The target was a putative exported lipase/acylhydrolase (lipoprotein) from Geodermatophilaceae.

Target sequence: MPSPDLRVCFFGDSLTAGVGDDAALGWVGRVVAAARRAGTDLTGYNLGVRRETSQDVQARWLAEARPRLHQGDGRGVVLAVGVNDTTVDGGQRRVPQSGTLRAVRLVADQAGEQGWPLLVVGPTLVRDDQQNRRILDLSEAIGTQCAAVHVPYVEIGTGLQDDEWLREVAARDGAHPSARGYERLSRVIGPVFLEWLGAVAEDARIA

Starting minibinder: MIYVKVYIGEKDPEKLRERLRKLAEALLKSGALSEEDKERLKRGEMEEVINEVDGILIYPVRPRRRR

In silico complex, binder last:
């Protein structure tokens, strides 16, 4: 039987877009490539936008997803936000933690209304230690909320604390890795993404 | 090395076990695991590589205690 035609939109910021990767893949391109090598008929849409917060993504995501998920046997959404939310600008955090949680919850509710499975990927870490404390607190709160509403979630920040990721981003611009960091990130996100994608494919078969 | 915490979003224990099996298969193919952790999964020692509490998983790439 032919593989189902799967369509997935990846929403997020510069880390989703793959900023800093001279290979122009980021972690998104690498996990999509891994799915295709495994024989999955996947179309991945990278919809990362530099500097965006969870609220910026929430405001645009549904309008951008509709034409991309208009057709296909299975349709899914990946949301990867939070780093920019925790940035302090002019002495004030760009988005309070409660605001980030509301934006993520709204995306989850809207995706559920559309019948589109959602996978949430947590924020990465940066050079600034105080921002990383905000990121880790946010990451835990996102996880608690996702568990309560049964949304799949990959928390990344905790594991980055002991990783060469921090040295790599610090040596660069403070937030973005090279191809190496994205490749390594794709190796740990990829298995979860592939398993989740299998569930998207199963829902398409039943529908 | 990077490790992650994962909530799969499955409440049914039988369905969760099947999804964990599929995740382990994906991990073996991914390049994310050390050779030691690959061997643990092949021996069926999933709890030594993937620690699961109420649907929350921690994997891979860290040395883990064997108990």
């Amino acid at each position: 039987m032919p593989s189902p035609d799967l369509r997935v939109c990846f929403f997020g910021d510069s880390l989703t877009a793959g900023v800093g990767d001279d290979a122009a893949l980021g972690w998104v391109g690498r996990v999509v490539a891994a799915a295709r090598r495994a024989g999955t008929d996947l179309t991945g849409y990278n919809l990362g936008v530099r500097r965006e917060t969870s609220q910026d993504v929430q405001a645009r995501w549904l309008a951008e997803a509709r034409p991309r998920l208009h057709q296909g046997d299975g349709r899914g959404v990946v949301l990867a936000v939070g780093v920019n939310d925790t940035t302090v600008d002019g002495g004030q955090r760009r988005v309070p933690q409660s605001g980030t949680l509301r934006a993520v919850r709204l995306v989850a509710d809207q995706a559920g209304e559309q019948g589109w499975p959602l996978l949430v990927v947590g924020p990465t870490l940066v050079r600034d230690d105080q921002q990383n404390r905000r990121i880790l607190d946010l990451s835990e709160a996102i996880g608690t909320q996702c568990a309560a509403v049964h949304v799949p979630y990959v928390e990344i920040g905790t594991g980055l604390q002991d990783d060469e990721w921090l040295r790599e981003v610090a040596a660069r611009d403070g937030a973005h890795p090279s191809a190496r960091g994205y490749e390594r990130l794709s190796r740990v996100i990829g298995p979860v993404f592939l398993e989740w994608l299998g569930a998207v494919a199963e829902d398409a078969r039943i529908a | 090395m990077i490790y992650v915490k994962v909530y799969i979003g499955e409440k049914d224990p039988e369905k969760l076990r099947e999804r964990l099996r599929k995740l382990a298969e994906a991990l073996l193919k991914s390049g994310a695991l050390s050779e030691e952790d690959k061997e643990r999964l092949k021996r069926g020692e999933m709890e030594e590589v993937i620690n699961e509490v109420d649907g929350i998983l921690i994997y891979p790439v860290r040395p883990r205690r064997r108990r």

Every structure and binding effect here was predicted by computer, and none was measured.

Step 1 was V4H+Y7W, a variant predicted to bind less avidly than the starting design. In the binder's first strand, Val4 had rested against the target's Val154, Ile156 and Val188, while Tyr7 lay on Ala147, His150 and Val151. The variant could not be placed reliably. A polar histidine may have suited that greasy patch poorly, or tryptophan may have been too bulky.

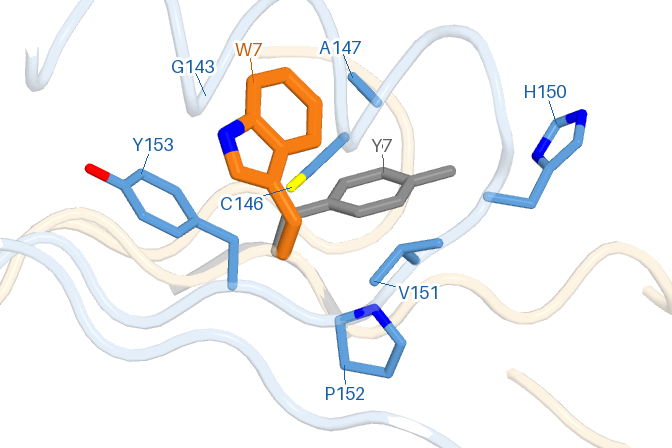
Y7W near target Ala147, His150, Val151 and Tyr153, with the old side chain gray, the new one orange and target residues blue. In every panel, a dashed line is a polar contact in that particular model; the text goes by what most predictions agree on, which may be fewer bonds.

In step 2, the binder carrying V4R+R19K showed a large predicted loss of affinity against the incumbent, still the starting design. Arg19, in the binder's first helix, had formed a salt bridge with target Glu195. No trustworthy complex emerged, but lysine kept the charge at position 19, so putting arginine into Val4's hydrophobic site seemed the likelier problem.

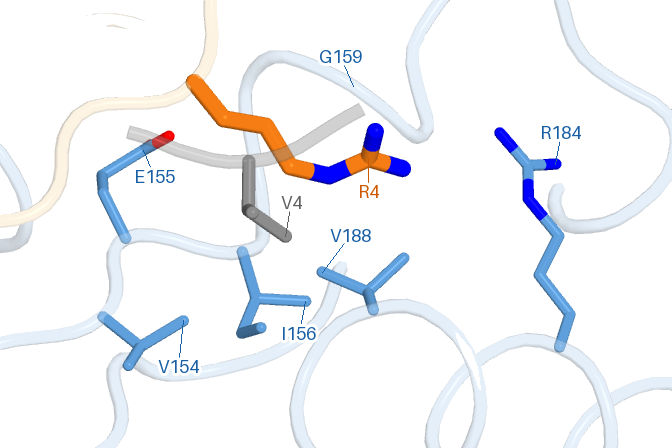
V4R among target Val154, Ile156, Arg184 and Val188.

The Y3R+L27A variant of step 3 showed essentially unchanged predicted binding and was not kept. Binder Tyr3 had lain against target Thr158 and Gly159, and Leu27 in the helix against Pro191. Both replacements only grazed the target, and the binder's first two residues lost their backbone hydrogen bonds to target Asp163. Those contacts apparently mattered little in this design.

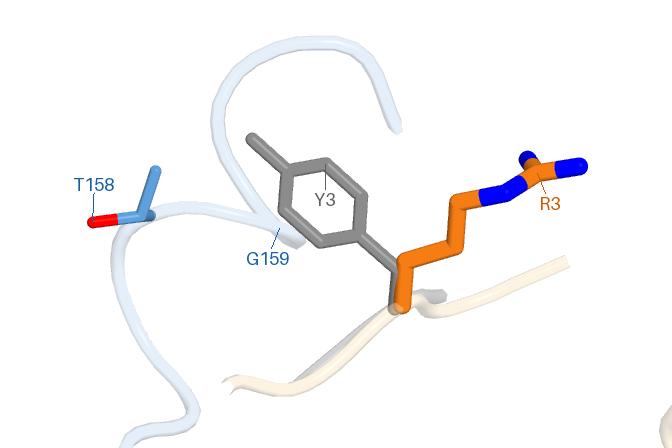
Y3R beside target Thr158 and Gly159.

Step 4 set Y7F+L23E+L27M against the incumbent, and the prediction came back far worse, with no dependable binding mode. Phenylalanine lacked the hydroxyl of binder Tyr7, which had hydrogen-bonded to target His150, and methionine put a more flexible chain where Leu27 had met Pro191. Binder Leu23 had covered target Pro191, Val192 and Glu195, so glutamate there plausibly buried a charge beside another acid.

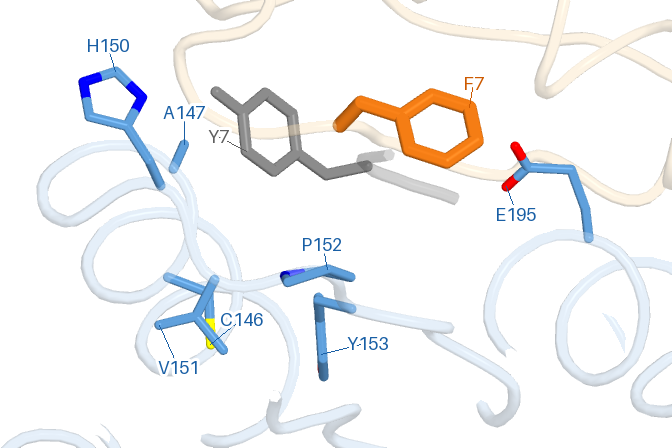
Y7F, overlaid on the earlier design's pose, near target Ala147, His150 and Val151.

As far as predicted binding went, I8P+Y59F in step 5 was detrimental. Binder loop position 8 only brushed the target with either residue. Tyr59, in the third strand, had hydrogen-bonded to the backbone of target Val188 and touched Val192, whereas phenylalanine held no lasting contact. Losing the hydroxyl may have loosened that strand, though the bonds to target Asp163 also disappeared.

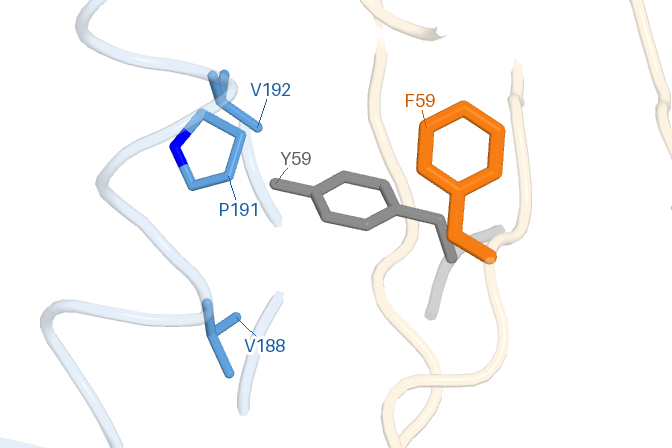
Y59F near target Val188, Pro191 and Val192.

Step 6, I2G+A32V, was expected to bind more avidly than the incumbent and replaced it. Glycine gave up binder Ile2's contacts with target Leu160, Asp163, Arg184, Leu185 and Val188. In the binder's loops, however, Val32 settled against target Arg187, which alanine had hardly reached, and Val61 met Val188. The added packing may have helped, but the contacts alone did not explain why it outweighed the losses.

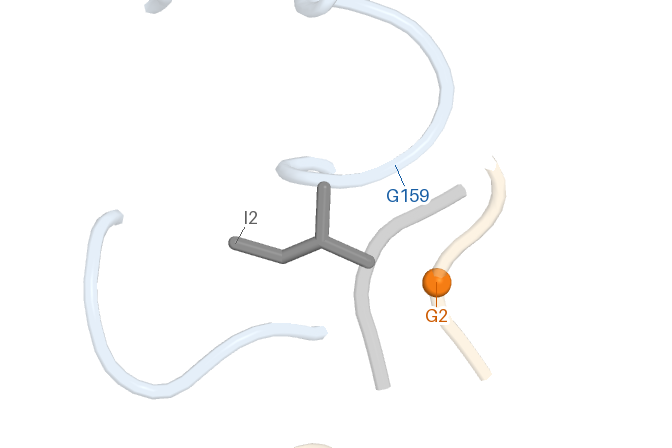
I2G near target Gly159, with the old binder overlaid on the new pose.

Compared with this new incumbent, the binder carrying G9P+A26E+V32K in step 7 showed a steep drop in computed affinity, and its position on the target was uncertain. Proline restricted a binder loop near target His150 and Pro152, glutamate put a charge where Ala26 had touched Pro191, and lysine brought a positive charge toward Arg187. Any of these could have hurt.

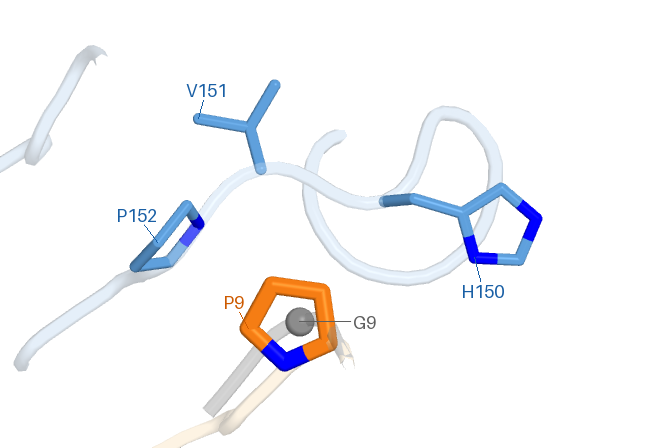
G9P beside target His150, Val151 and Pro152.

The R19H+V61F variant of step 8 showed greatly reduced predicted binding and no convincing docked arrangement. Histidine, shorter and mostly neutral, was unlikely to preserve binder Arg19's salt bridge to target Glu195. Phenylalanine may also have been too large for the spot where binder Val61 had met target Val188.

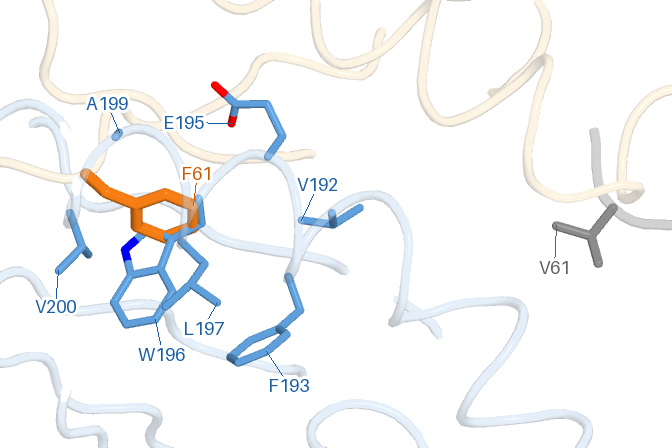
V61F, overlaid on the earlier design's pose, near target Val192, Glu195 and Trp196.

Step 9 compared V4A+K5Y+R19M with the incumbent, and the computed result was far worse. Binder Val4 had touched target Val188, Lys5 had paired backbone to backbone with Glu155, and Arg19 had bridged to Glu195. Alanine offered less hydrophobic surface, and the other swaps each removed a positive charge near a target acid. Without a reliable structure, these remained only possible causes.

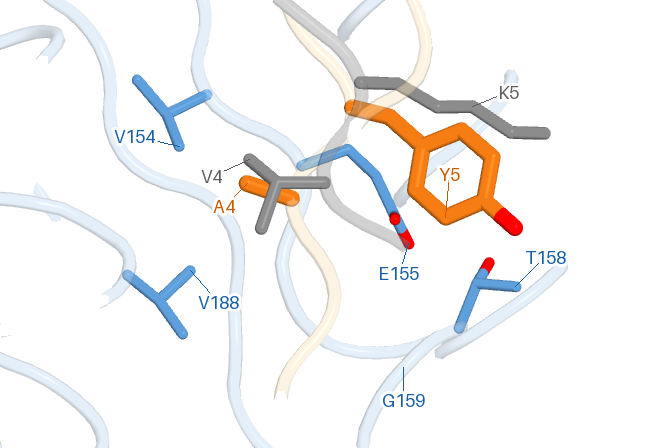
K5Y+V4A near target Val154, Glu155, Thr158 and Val188.

For predicted binding, I8P+G31D in step 10 was strongly beneficial, and both swaps were carried forward. Binder Gly31 had made no stable contact from its loop, but aspartate lay against target Arg187, forming a salt bridge and a backbone hydrogen bond. Binder Val32 also reached Pro191, and Arg62 gained a backbone hydrogen bond to Arg187. Pro8 merely skimmed target Pro152, so the new charge pair was the likelier explanation, although it was not tested alone.

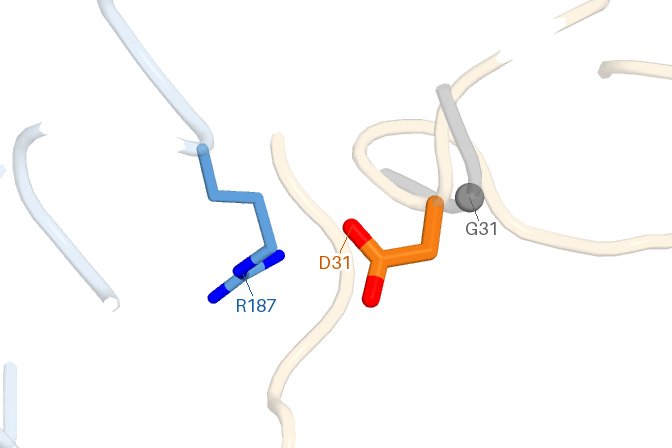
G31D beside target Arg187.

The P8I+V49R variant of step 11 was predicted to bind less avidly than the incumbent. The restored binder Ile8 lightly touched target Pro152 and Glu195, and loop position 49 made no persistent contact before or after. Binder Tyr3 even gained a backbone hydrogen bond with target Gly159, so the contacts did not account for the decline.

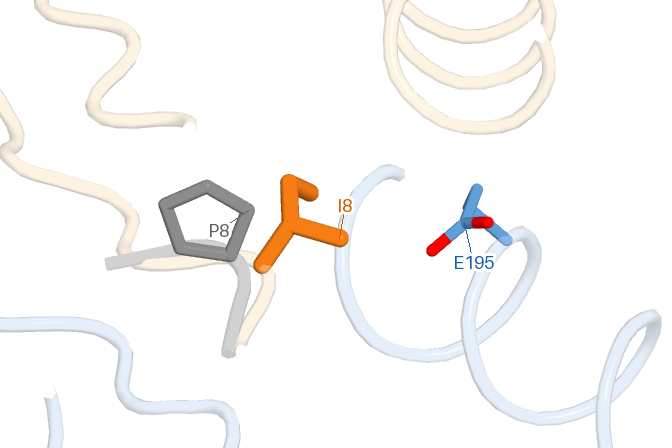
P8I near target Glu195.

In step 12, the binder carrying P8I+A26L+R65E showed a gain in modelled affinity and became the incumbent. In the binder helix, Ala26 had touched only target Pro191, whereas leucine extended to Leu194 and Glu195 as well. Ile8 stayed marginal, position 65 had no steady partner, and binder Tyr7 shifted onto Cys146 and Ala147 and hydrogen-bonded to His150. Fuller coverage of the target helix by leucine was a plausible cause, though no variant isolated it.

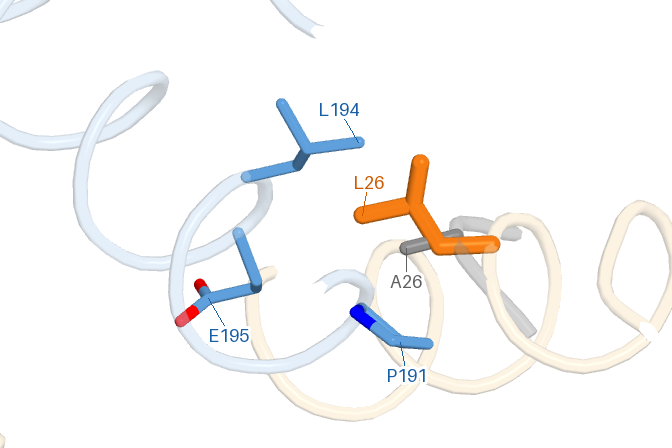
A26L against target Pro191, Leu194 and Glu195.

The K5R+Y7S variant of step 13 showed about the same predicted binding, and the incumbent stayed. Serine lost binder Tyr7's contacts with target Cys146, Ala147, His150 and Val151, yet positions 5 and 7 kept their backbone hydrogen bonds with target Glu155 and Tyr153. This suggested that strand pairing mattered more here than the aromatic ring.

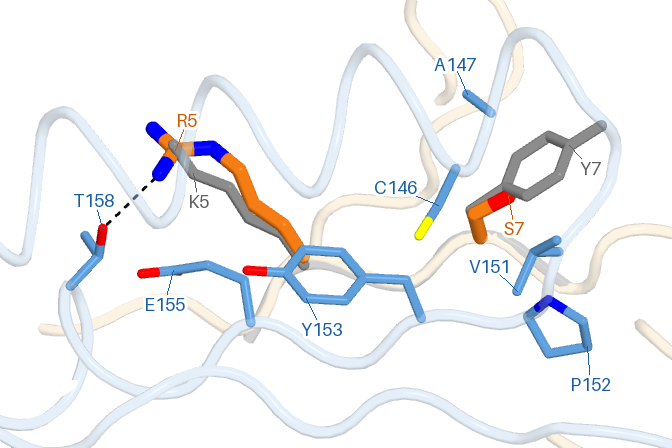
Y7S+K5R near target Ala147, Val151, Tyr153 and Glu155.

Step 14 put K5R+Y7E+R64E up against the incumbent, with a far worse prediction and no well-defined complex. K5R had just been tolerated, which pointed toward the glutamates. One put a charge by the largely nonpolar patch under binder Tyr7. The other replaced Arg64 in the binder's tail, which had sat near target Arg180 and Arg184 but also formed a salt bridge with Glu164.

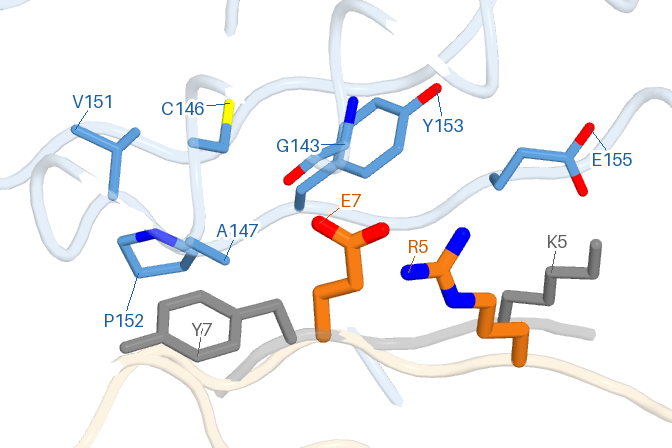
Y7E+K5R, overlaid on the earlier design's pose, near target Ala147, Val151, Tyr153 and Glu155.

In terms of computed binding, L23F+L27E in step 15 was severely detrimental. Both binder helix positions stayed in contact: Phe23 added target Val192 to Pro191 and Glu195, and Glu27 remained on Pro191. However, binder Val32 left Pro191, Met1 lost its backbone bond to Asp162, and Arg64 lost its bridge to Glu164. A carboxylate against proline was probably costly, and the larger ring may have shifted the fit.

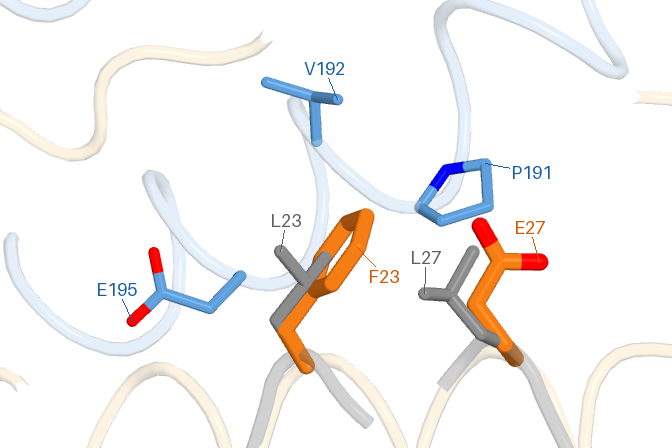
L23F+L27E against target Pro191, Val192 and Glu195.

Step 16, R19N+D31E, was expected to bind far less avidly than the incumbent. Binder Asn19 still touched target Glu195, and Glu31 still touched Arg187, but both salt bridges were gone. Asparagine had no charge to offer, while glutamate's extra methylene apparently misplaced the charge it kept.

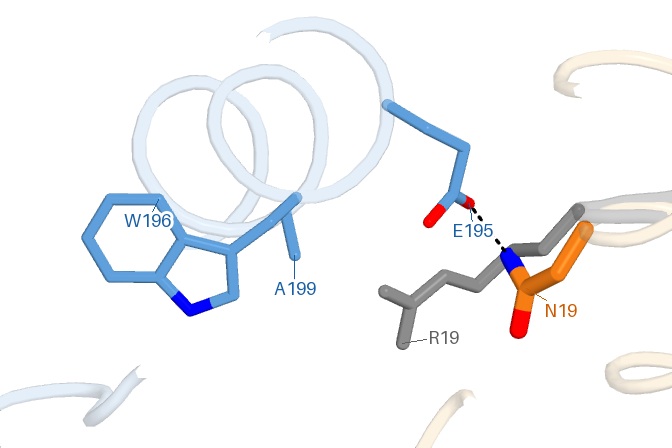
R19N near target Glu195, Trp196 and Ala199.

Relative to the incumbent, the binder carrying K11G+L27H in step 17 showed a large loss of predicted affinity and could not be positioned with confidence. Glycine removed the binder loop side chain that had leaned on target His150. Histidine put a polar ring where Leu27 had met Pro191, perhaps a harder change to accommodate than the small alanine tolerated earlier.

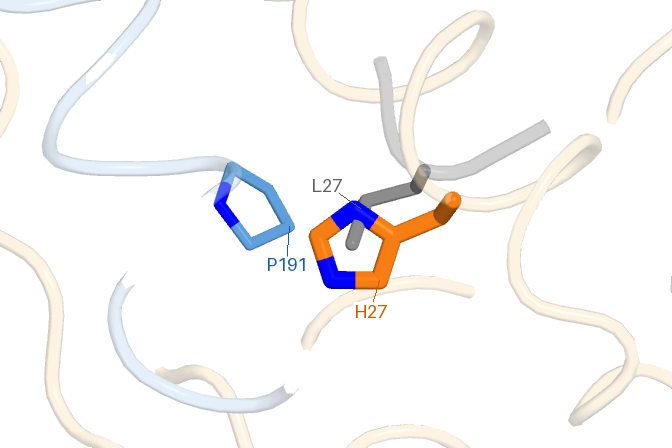
L27H beside target Pro191.

The Y3T+K15R variant of step 18 showed reduced predicted binding. Arg15 in the binder helix formed a salt bridge with target Asp203, which lysine had scarcely reached, but Thr3 lost Tyr3's backbone pairing with Gly159. That pairing, absent when Y3R was tolerated, may have been worth more than a peripheral charge pair.

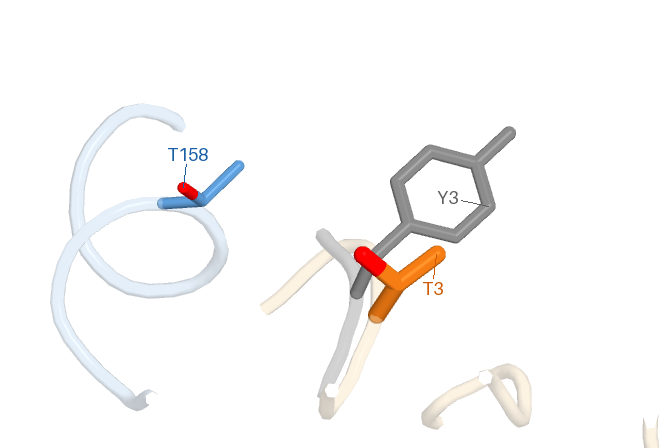
Y3T beside target Thr158.

The best design overall came from step 12. It carried I2G+A26L+G31D+A32V+R65E, with position 8 back to isoleucine, and was predicted to bind far better than the start through a confidently modelled interface.

Final sequence: MGYVKVYIGEKDPEKLRERLRKLAELLLKSDVLSEEDKERLKRGEMEEVINEVDGILIYPVRPRERR

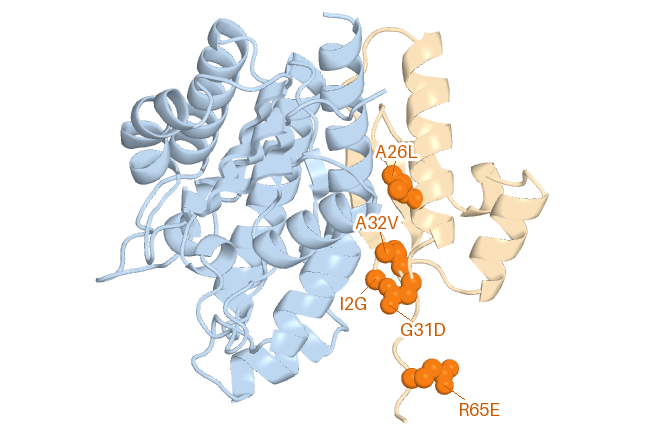
The final complex, with the target pale blue, the binder pale orange and side chains that differ from the start as orange spheres.

Taken together, the predictions favored a binder that covered the target helix around Pro191 with aliphatic side chains, here Leu23, Leu26, Leu27 and Val32. They also favored salt bridges flanking that patch, from binder Arg19 to target Glu195 and from binder Asp31 to target Arg187. Alongside these, the backbone of binder positions 3, 5 and 7 paired with target Gly159, Glu155 and Tyr153. Side chains on that strand had some latitude, since arginine at 5 and serine at 7 were tolerated together.

The predictions disfavored variants with charged or bulky polar residues at binder positions 23, 26, 27 or 32, with tryptophan or glutamate at 7, or with any tested replacement for Val4 or Arg19. Keeping the charge was no guarantee either, as R19K and D31E both appeared in much weaker predicted binders. Because every step combined swaps, these preferences remained inferences about the individual positions.